# Mutations in an antibody Fv designed against an SCP-2 sterol transfer family protein

Target, an SCP-2 sterol transfer family protein: MKLRFVLWMLGQLLKRAWRRQPEFRDAVAEKGPLHFGIGLEDLSVARHYHLHADGVEAGEGLPISTQLELRFRDADAAVAFLKRPSPRHFREALMSHRLRVVGDVARLDTLQALLRYLRR

Starting Fv, numbered sequentially along each chain: VH: QVQLKQSGAELMKPGASVKISCKATGYSFILNSFEWVKQRPGHGLEWIGEIWITWDDTNYNEKFKGKATLTADTSSNTAYMQLSSLTSEDSAVYYCARSVLLFSPNGQVFQIKFWGQGTSVTVSS VL: DIQLTQSPASLSASVGETVTITCRASGNIGNRLAWYQQKQGKSPQLLVYNANILLDGVPSRFSGSGSGTQYSLKINSLQPEDFGNYYCQHDDIYPTTFGGGTKLELK

This is the structural model for those sequences.
């Protein structure tokens, strides 16, 4: 319930950043495209996000085309991280096995760089 | 391959401050962190803290709060540590280091792997 | 803070011998334990992470084991280049801490 809303809101925040921040559009054009997903290990709740030069799309699930997935052990772990994302919290979630990264790990630097624009 | 180059040895007087630099070259920017470690004979290795330069986020060992200040320059990929109010207890070799994301059967771990050459600080009376 | 107690503090051994170094944590660290080698005048080098995973490029004569609060590094058939200092490190909770070290010397 709460995780579905948080993941939906992330999509809205990414779309807003794309509309309102020229620097975010420039960063996506330079560093992207990026297709990533966030969800639970059992995939009962998951969303994917596609950032590219022409805009931002989001949808339910984790399609095979995603380059990078953040998979959380349970909804509480996911909400806790997504409400206060930081490198420290990312490391803590990884080290406690509450978070697992799947796919192209090198794209994680791109994700980090682009999510910074959501702090506004 | 990631390489870390630290500034040279320092001879300091008690009460002074010193600033040590650590420049990273080569590819590995996952979360872009720098760790700092103190080594004295008889005391082993002590973790001082870390800085996440892209986020300007720091985390200190409580033992070194007030003693060490971590800063960075993202444009030059250089981290800095300032030690204040130097005493003989601060005489040590100081390392900068970087962690990497490594995989395990249970997920990923964030592990110190790349170390600078060390910077010797000597505080004379 | 989690304290790591290494034993022995020093160890003398001959080339070809098998040695074991232990590291005891003051609390459960969930296999978040690493082993480093440091030769005289050099920086530490990562050997093992997550208790038992050998870093690529480290000789297979090194192995790590353990769980909970008890961990070991085993070196089979010691070679001349294996002499030096060994440290364990945990990274389960802040602050990360190191063991006191074990000096491995040629007998």
């Amino acid at each position: 319930m709460k995780l579905r809303f948080v993941l939906w809101m992330l999509g809205q925040l990414l779309k807003r950043a794309w509309r309102r921040q020229p620097e975010f559009r420039d960063a996506v054009a330079e560093k992207g495209p990026l297709h990533f997903g966030i969800g639970l290990e059992d995939l009962s709740v998951a969303r994917h996000y596609h950032l590219h030069a022409d805009g931002v799309e989001a949808g339910e699930g984790l399609p095979i085309s995603t380059q990078l997935e953040l998979r959380f052990r349970d909804a509480d772990a996911a909400v806790a991280f997504l409400k206060r994302p930081s490198p420290r919290h990312f490391r803590e979630a990884l080290m406690s096995h509450r978070l697992r990264v799947v796919g192209d790990v090198a794209r994680l630097d791109t994700l980090q760089a682009l999510l910074r624009y959501l702090r506004r | 391959q990631v390489q870390l180059k630290q500034s040279g040895a320092e001879l300091m007087k008690p009460g002074a401050s010193v600033k040590i630099s650590c420049k990273a070259t080569g590819y590995s920017f996952i979360l872009n962190s720098f760790e700092w470690v103190k080594q004295r004979p008889g005391h082993g290795l002590e973790w001082i803290g870390e800085i996440w330069i892209t986020w300007d986020d720091t985390n200190y060992n409580e033992k070194f709060k007030g003693k060490a200040t971590l800063t960075a320059d993202t444009s030059s990929n250089t981290a800095y540590m300032q030690l204040s109010s130097l005493t003989s207890e601060d005489s040590a070799v100081y390392y900068c280091a970087r962690s990497v994301l490594l995989f395990s059967p249970n997920g990923q771990v964030f592990q110190i792997k790349f170390w600078g050459q060390g910077t010797s600080v000597t505080v004379s009376s | 803070d989690i304290q790591l107690t290494q034993s022995p503090a020093s160890l003398s051994a001959s080339v070809g011998e098998t040695v074991t170094i232990t590291c005891r944590a003051s609390g459960n660290i969930g296999n978040r334990l690493a082993w480093y080698q440091q030769k005289q005048g050099k920086s530490p080098q990562l050997l093992v992470y997550n208790a038992n995973i050998l870093l690529d490029g480290v000789p297979s004569r090194f192995s790590g084991s353990g769980s909970g609060t008890q961990y070991s590094l085993k070196i089979n058939s010691l070679q001349p280049e294996d002499f030096g200092n060994y440290y364990c490190q945990h990274d389960d909770i802040y602050p990360t801490t190191f063991g006191g070290g074990t000096k491995l010397e040629l007998k």

All structures here are predicted, and every binding outcome is inferred from them rather than measured.

## Round 1: heavy-chain D57->Q + heavy-chain Q108->S + light-chain Y94->R

Next to the parent, here the starting Fv, this variant is predicted to bind worse. In the parent, heavy-chain D57 forms a salt bridge with target R88, heavy-chain Q108 hydrogen-bonds to the target V101 backbone, and light-chain Y94 lies against target R88, R91 and E92. The variant cannot be placed reliably. Removing an acid and adding an arginine near target arginines may be unfavorable, but no mutation is tested alone.

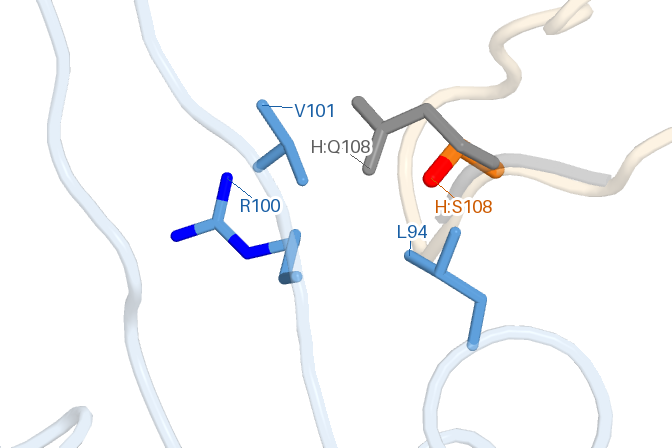
Heavy-chain Q108->S, with the old side chain gray, the new one orange, and target L94, R100 and V101 blue. The close-ups each come from a single predicted structure, whose polar contacts are dashed; the discussion ignores those that don't recur across predictions.

## Round 2: heavy-chain L101->V

In predicted binding, the L101->V variant underperforms the parent. This CDR-H3 leucine only grazes target L94, V105 and L108, yet with valine no dependable binding mode emerges. The shorter side chain may fail to reach this hydrophobic patch.

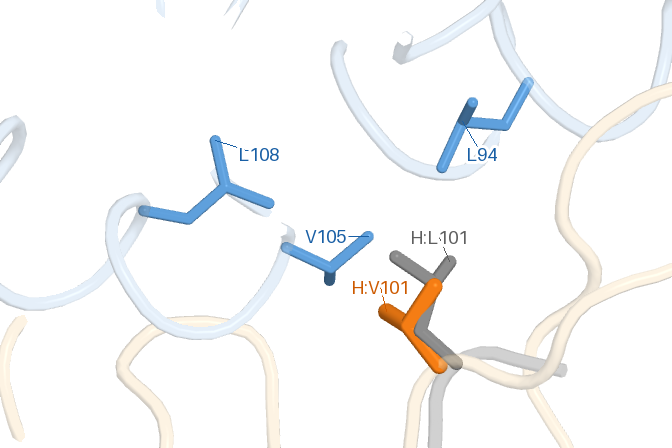
Heavy-chain L101->V with target L94, V105 and L108.

## Round 3: light-chain R32->T

The R32->T variant is expected to roughly keep the affinity of the parent. The CDR-L1 arginine rests against target M95 and H97, hydrogen-bonding to H97 and the M95 backbone, whereas threonine merely brushes M95. New packing of heavy-chain F110 against target F90 and L94 may compensate. The parent is retained.

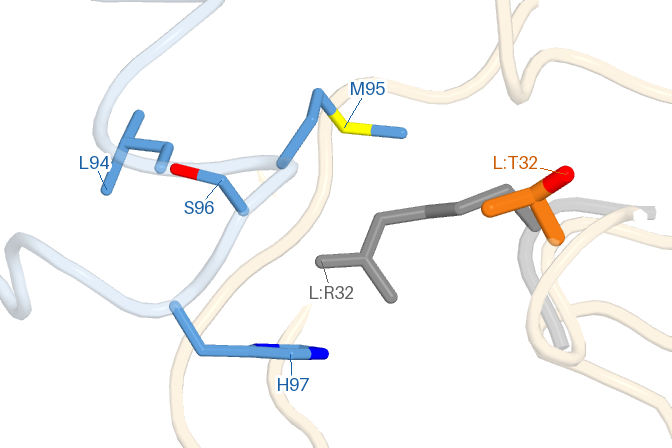
Light-chain R32->T with target L94, M95, S96 and H97.

## Round 4: heavy-chain L31->R

Compared with the parent, the L31->R variant is predicted to bind worse. The CDR-H1 leucine sits against target F90 and makes backbone hydrogen bonds with target D109 and Q112. With arginine, the complex is uncertain, suggesting that a charge suits this nonpolar contact poorly.

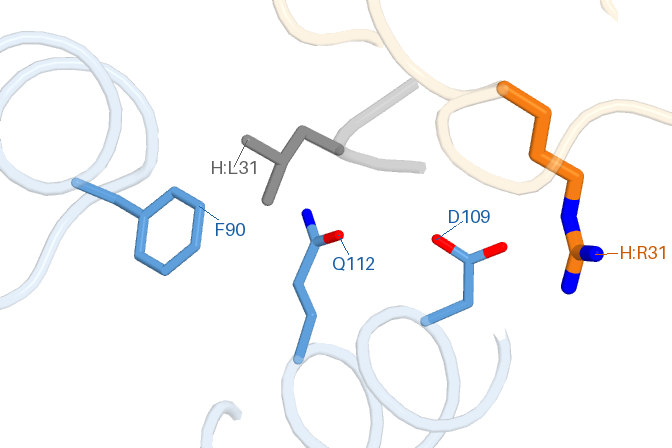
Heavy-chain L31->R, overlaid on the parent's pose, with target F90, D109 and Q112.

## Round 5: heavy-chain L31->P

The L31->P variant's computed binding falls short of the parent's. No convincing arrangement replaces the leucine's contacts with target F90, D109 and Q112. Proline has less reach, lacks an amide hydrogen and constrains the backbone, so it may disturb both packing and hydrogen bonding.

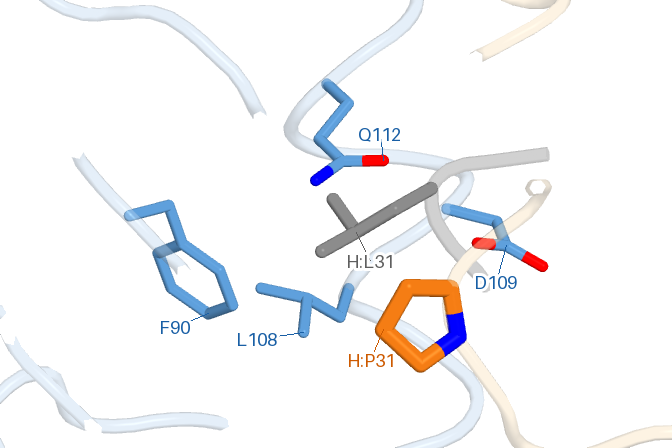
Heavy-chain L31->P with target F90, L108, D109 and Q112.

## Round 6: heavy-chain E50->D + W55->Q + V109->F

This variant is expected to lose affinity for the target. In the parent, heavy-chain E50 pairs with target R91, heavy-chain W55 covers target P87, Q112 and R119, and heavy-chain V109 meets target M95. The variant's placement is unresolved. A shorter acid, a lost aromatic ring or added bulk could each be responsible.

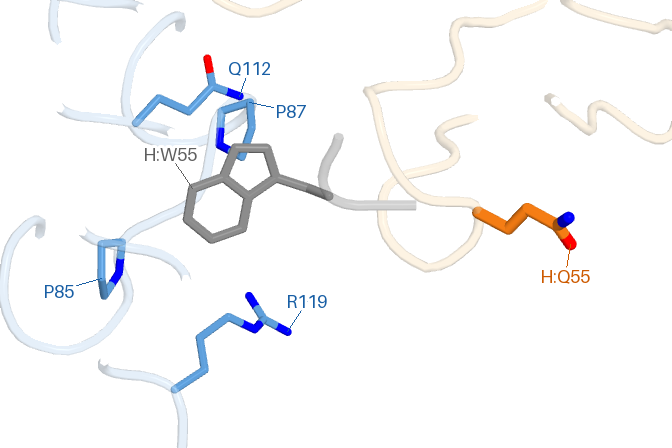
Heavy-chain W55->Q, overlaid on the parent's pose, with target P85, P87, Q112 and R119.

## Round 7: heavy-chain F110->M

Next to the parent, the F110->M variant is predicted to bind better. Phenylalanine at this CDR-H3 position contacts target R91, while methionine reaches both R91 and L94, perhaps because its flexible nonpolar chain fits the helix surface more closely. Heavy-chain Y27 and F29 also gain contacts with target A106 and V105, respectively. This variant becomes the parent.

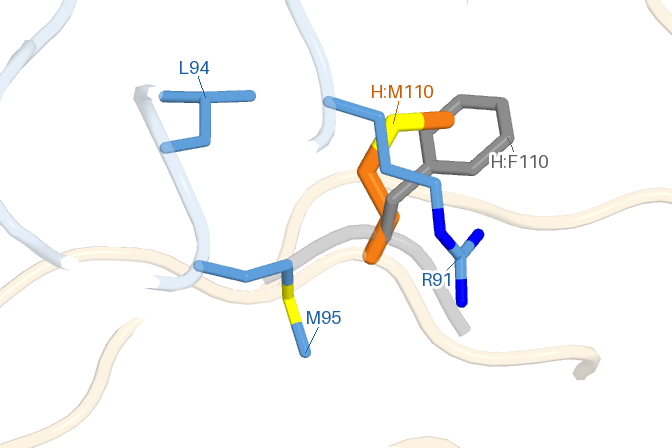
Heavy-chain F110->M with target R91, L94 and M95.

## Round 8: heavy-chain S99->I + light-chain Y94->D + light-chain P95->G

In modelled binding, this variant far outperforms the parent. Heavy-chain S99 has no stable target contact, but isoleucine packs against target R91. Light-chain position 94 gives up its contact with that arginine, and position 95 has no lasting contact before or after.

Elsewhere, heavy-chain M110 gains packing against target F90 and a backbone hydrogen bond with target R91. Light-chain R32 trades its hydrogen bond to the target M95 backbone for a salt bridge with target E92, and the recent heavy-chain Y27 and F29 contacts disappear. A more flexible, more acidic CDR-L3 may help the Fv settle against this arginine-bearing helix, although the individual contributions cannot be separated. All three mutations are carried forward.

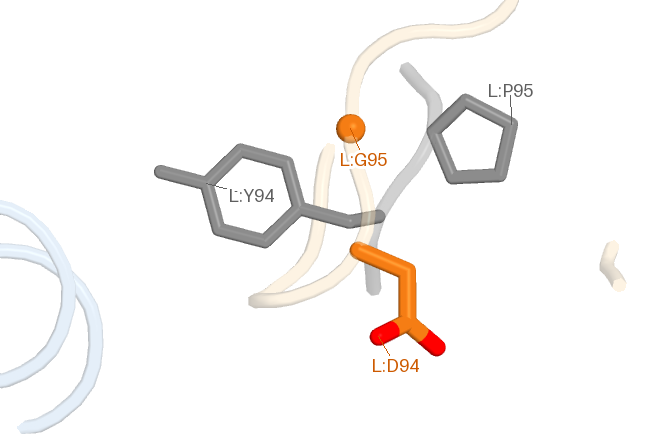
Light-chain Y94->D + P95->G, with the parent overlaid on the new pose and no target residue near enough to draw.

## Round 9: heavy-chain L31->F

The L31->F variant is expected to gain affinity for the target. Leucine now contacts target P87, F90 and Q112. Phenylalanine exchanges target P87 for L108 and preserves the backbone hydrogen bond with target D109. A large nonpolar ring plausibly fills this site better than leucine, arginine or proline. Heavy-chain E50 regains its salt bridge with target R91 and heavy-chain T54 adds packing against target D109 and A113, although heavy-chain I30, W55 and I99 lose contacts. The mutation joins the parent.

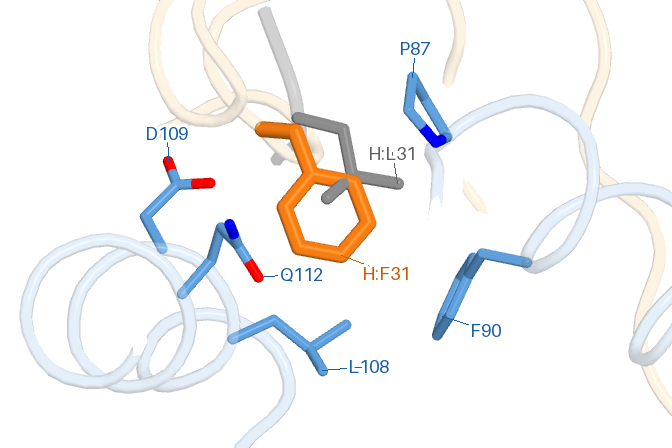
Heavy-chain L31->F with target P87, F90, L108, D109 and Q112.

## Round 10: heavy-chain S28->P + I30->H + L101->T

Relative to the parent, this variant is predicted to bind worse. Heavy-chain positions 28 and 30 make at most glancing contacts before and after. Heavy-chain L101 packs against target V105, whereas threonine only skims target R91 and L94 in a shifted pose. As in round 2, losing the leucine may matter, but the accompanying mutations leave this uncertain.

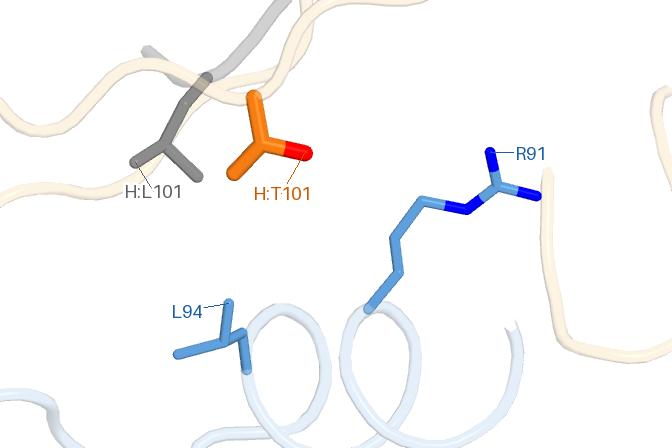
Heavy-chain L101->T, with the parent overlaid on the new pose, beside target R91 and L94.

## Round 11: heavy-chain W55->F

The W55->F variant's predicted binding falls far below the parent's. The CDR-H2 tryptophan spans target P85, S86, P87 and Q112, of which phenylalanine retains P87 and Q112. Neighboring heavy-chain T54 also loses target D109, Q112 and A113. The larger indole appears necessary to bridge the target's loop and helix.

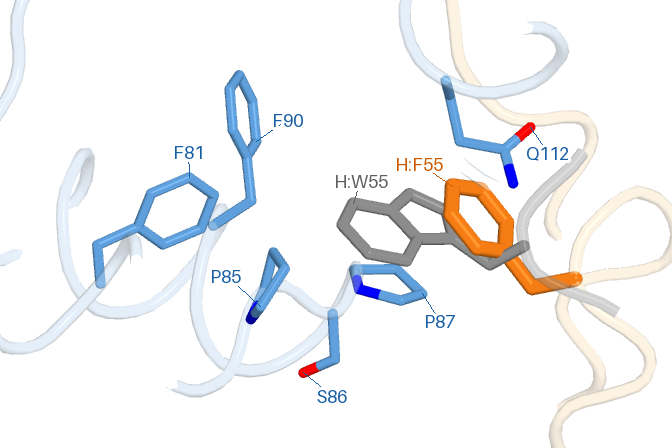
Heavy-chain W55->F with target F81, P85, S86, P87, F90 and Q112.

## Round 12: heavy-chain F31->D

The F31->D variant is expected to suffer a large loss of affinity. Packing against target F90, L108 and Q112 and the backbone hydrogen bond with target D109 give way to faint contact with D109 and Q112. Aspartate probably leaves the hydrophobic site unfilled and may repel target D109, consistent with the earlier preference for nonpolar bulk here.

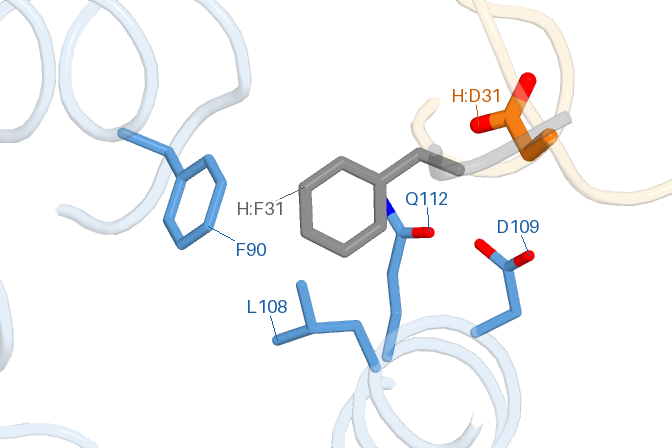
Heavy-chain F31->D with target F90, L108, D109 and Q112.

## Round 13: heavy-chain Q111->E

Next to the parent, the Q111->E variant is predicted to bind about equally well. The CDR-H3 glutamine has no persistent contact, while glutamate forms a salt bridge with target R91. However, heavy-chain E50 switches from target R91 to R88, and heavy-chain D56 loses its bridge to target R116. Gains and losses may cancel, and the mutation is not kept.

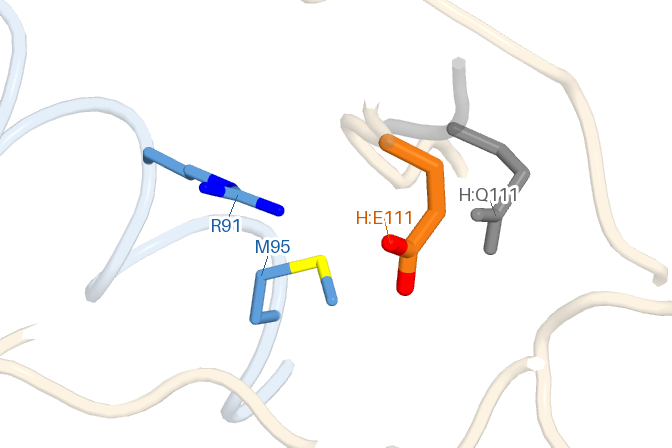
Heavy-chain Q111->E with target R91 and M95.

## Round 14: light-chain R32->S

In computed binding, the R32->S variant greatly underperforms the parent. Arginine pairs with target E92 and lies against target M95, while serine keeps only marginal contact with M95. Heavy-chain T54 also loses packing. The contrast with threonine in round 3 may reflect the salt bridge acquired in round 8, although the replacement residues also differ.

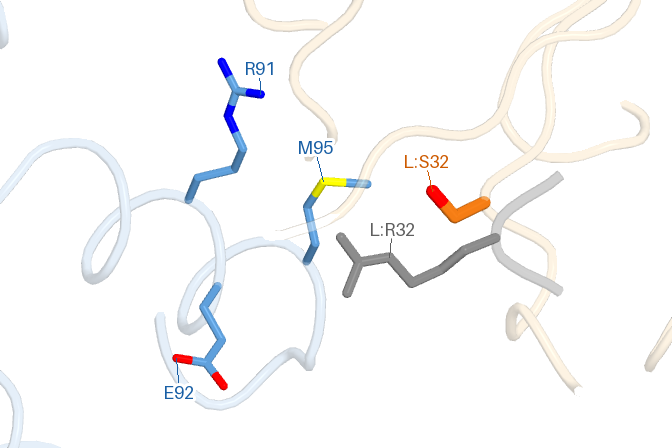
Light-chain R32->S with target R91, E92 and M95.

## Round 15: heavy-chain I53->V

The I53->V variant is expected to lose affinity. The CDR-H2 isoleucine scarcely reaches target R116 and valine has no consistent contact, which explains little. The effect may be indirect, since heavy-chain F31, T54 and D56 lose interactions with target Q112, D109 and R116, respectively.

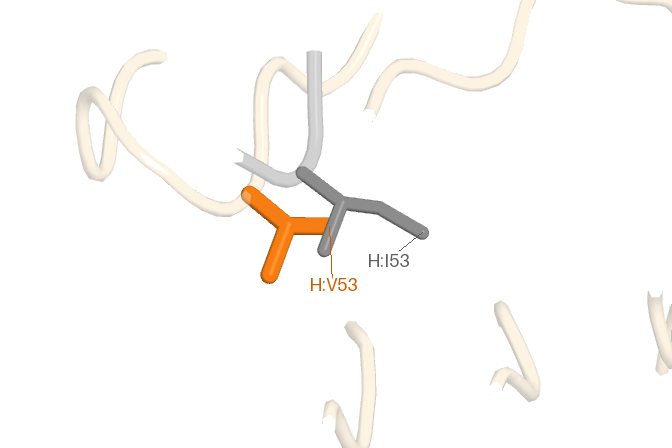
Heavy-chain I53->V, with no target residue near enough to draw.

## Round 16: heavy-chain S28->M + D56->F + S104->R

Compared with the parent, this variant is predicted to bind worse. Heavy-chain D56 forms a salt bridge with target R116, whereas phenylalanine finds no stable partner. Heavy-chain positions 28 and 104 lack sustained contacts in either design. The pose moves and heavy-chain T54 loses its packing. The missing charge pair is a plausible cause, but it is not isolated.

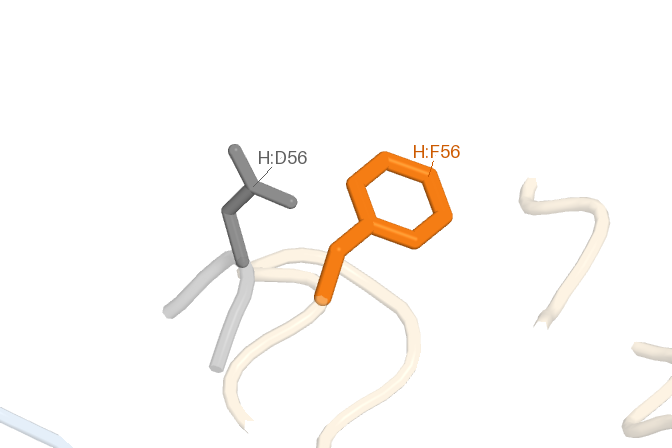
Heavy-chain D56->F, with the parent overlaid on the new pose and no target residue near enough to draw.

## Final design and target preferences

The best design is the round 9 variant, carrying heavy-chain L31->F + S99->I + F110->M and light-chain Y94->D + P95->G. Its interface is modelled with confidence, and it is predicted to bind far better than the starting Fv.

Final Fv: VH: QVQLKQSGAELMKPGASVKISCKATGYSFIFNSFEWVKQRPGHGLEWIGEIWITWDDTNYNEKFKGKATLTADTSSNTAYMQLSSLTSEDSAVYYCARIVLLFSPNGQVMQIKFWGQGTSVTVSS VL: DIQLTQSPASLSASVGETVTITCRASGNIGNRLAWYQQKQGKSPQLLVYNANILLDGVPSRFSGSGSGTQYSLKINSLQPEDFGNYYCQHDDIDGTTFGGGTKLELK

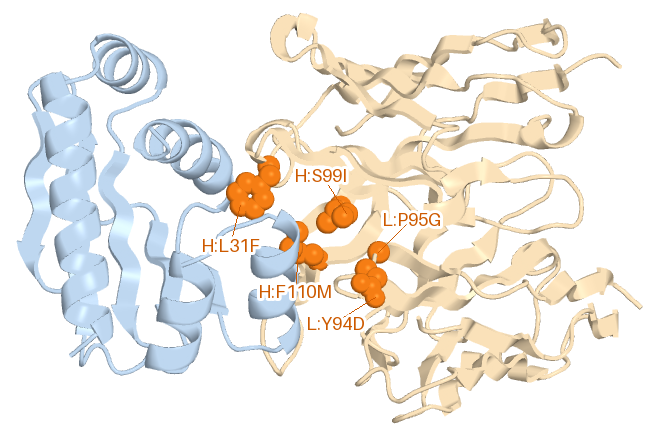
The final complex, with the target pale blue, the binder pale orange and side chains that differ from the start as orange spheres.

The predictions favor substantial nonpolar side chains against the target's helices: phenylalanine at heavy-chain 31 for target F90 and L108, methionine at heavy-chain 110 for target F90, R91 and L94, and leucine at heavy-chain 101 for target V105. Heavy-chain 55 is best as tryptophan, spanning target P85 to P87 and Q112.

Around this core, they favor complementary charges. Heavy-chain E35 and E50 and light-chain D91 pair with target R91, heavy-chain D56 with target R116, and light-chain R32 with target E92. Another acid near target R91 brings no predicted benefit. Heavy-chain I99 with light-chain D94 and G95 is favored as a set, although none holds a stable contact in the final model.

The predictions argue against charge or proline at heavy-chain 31, smaller side chains at heavy-chain 53, 55 or 101, and removing light-chain R32 once it pairs with target E92.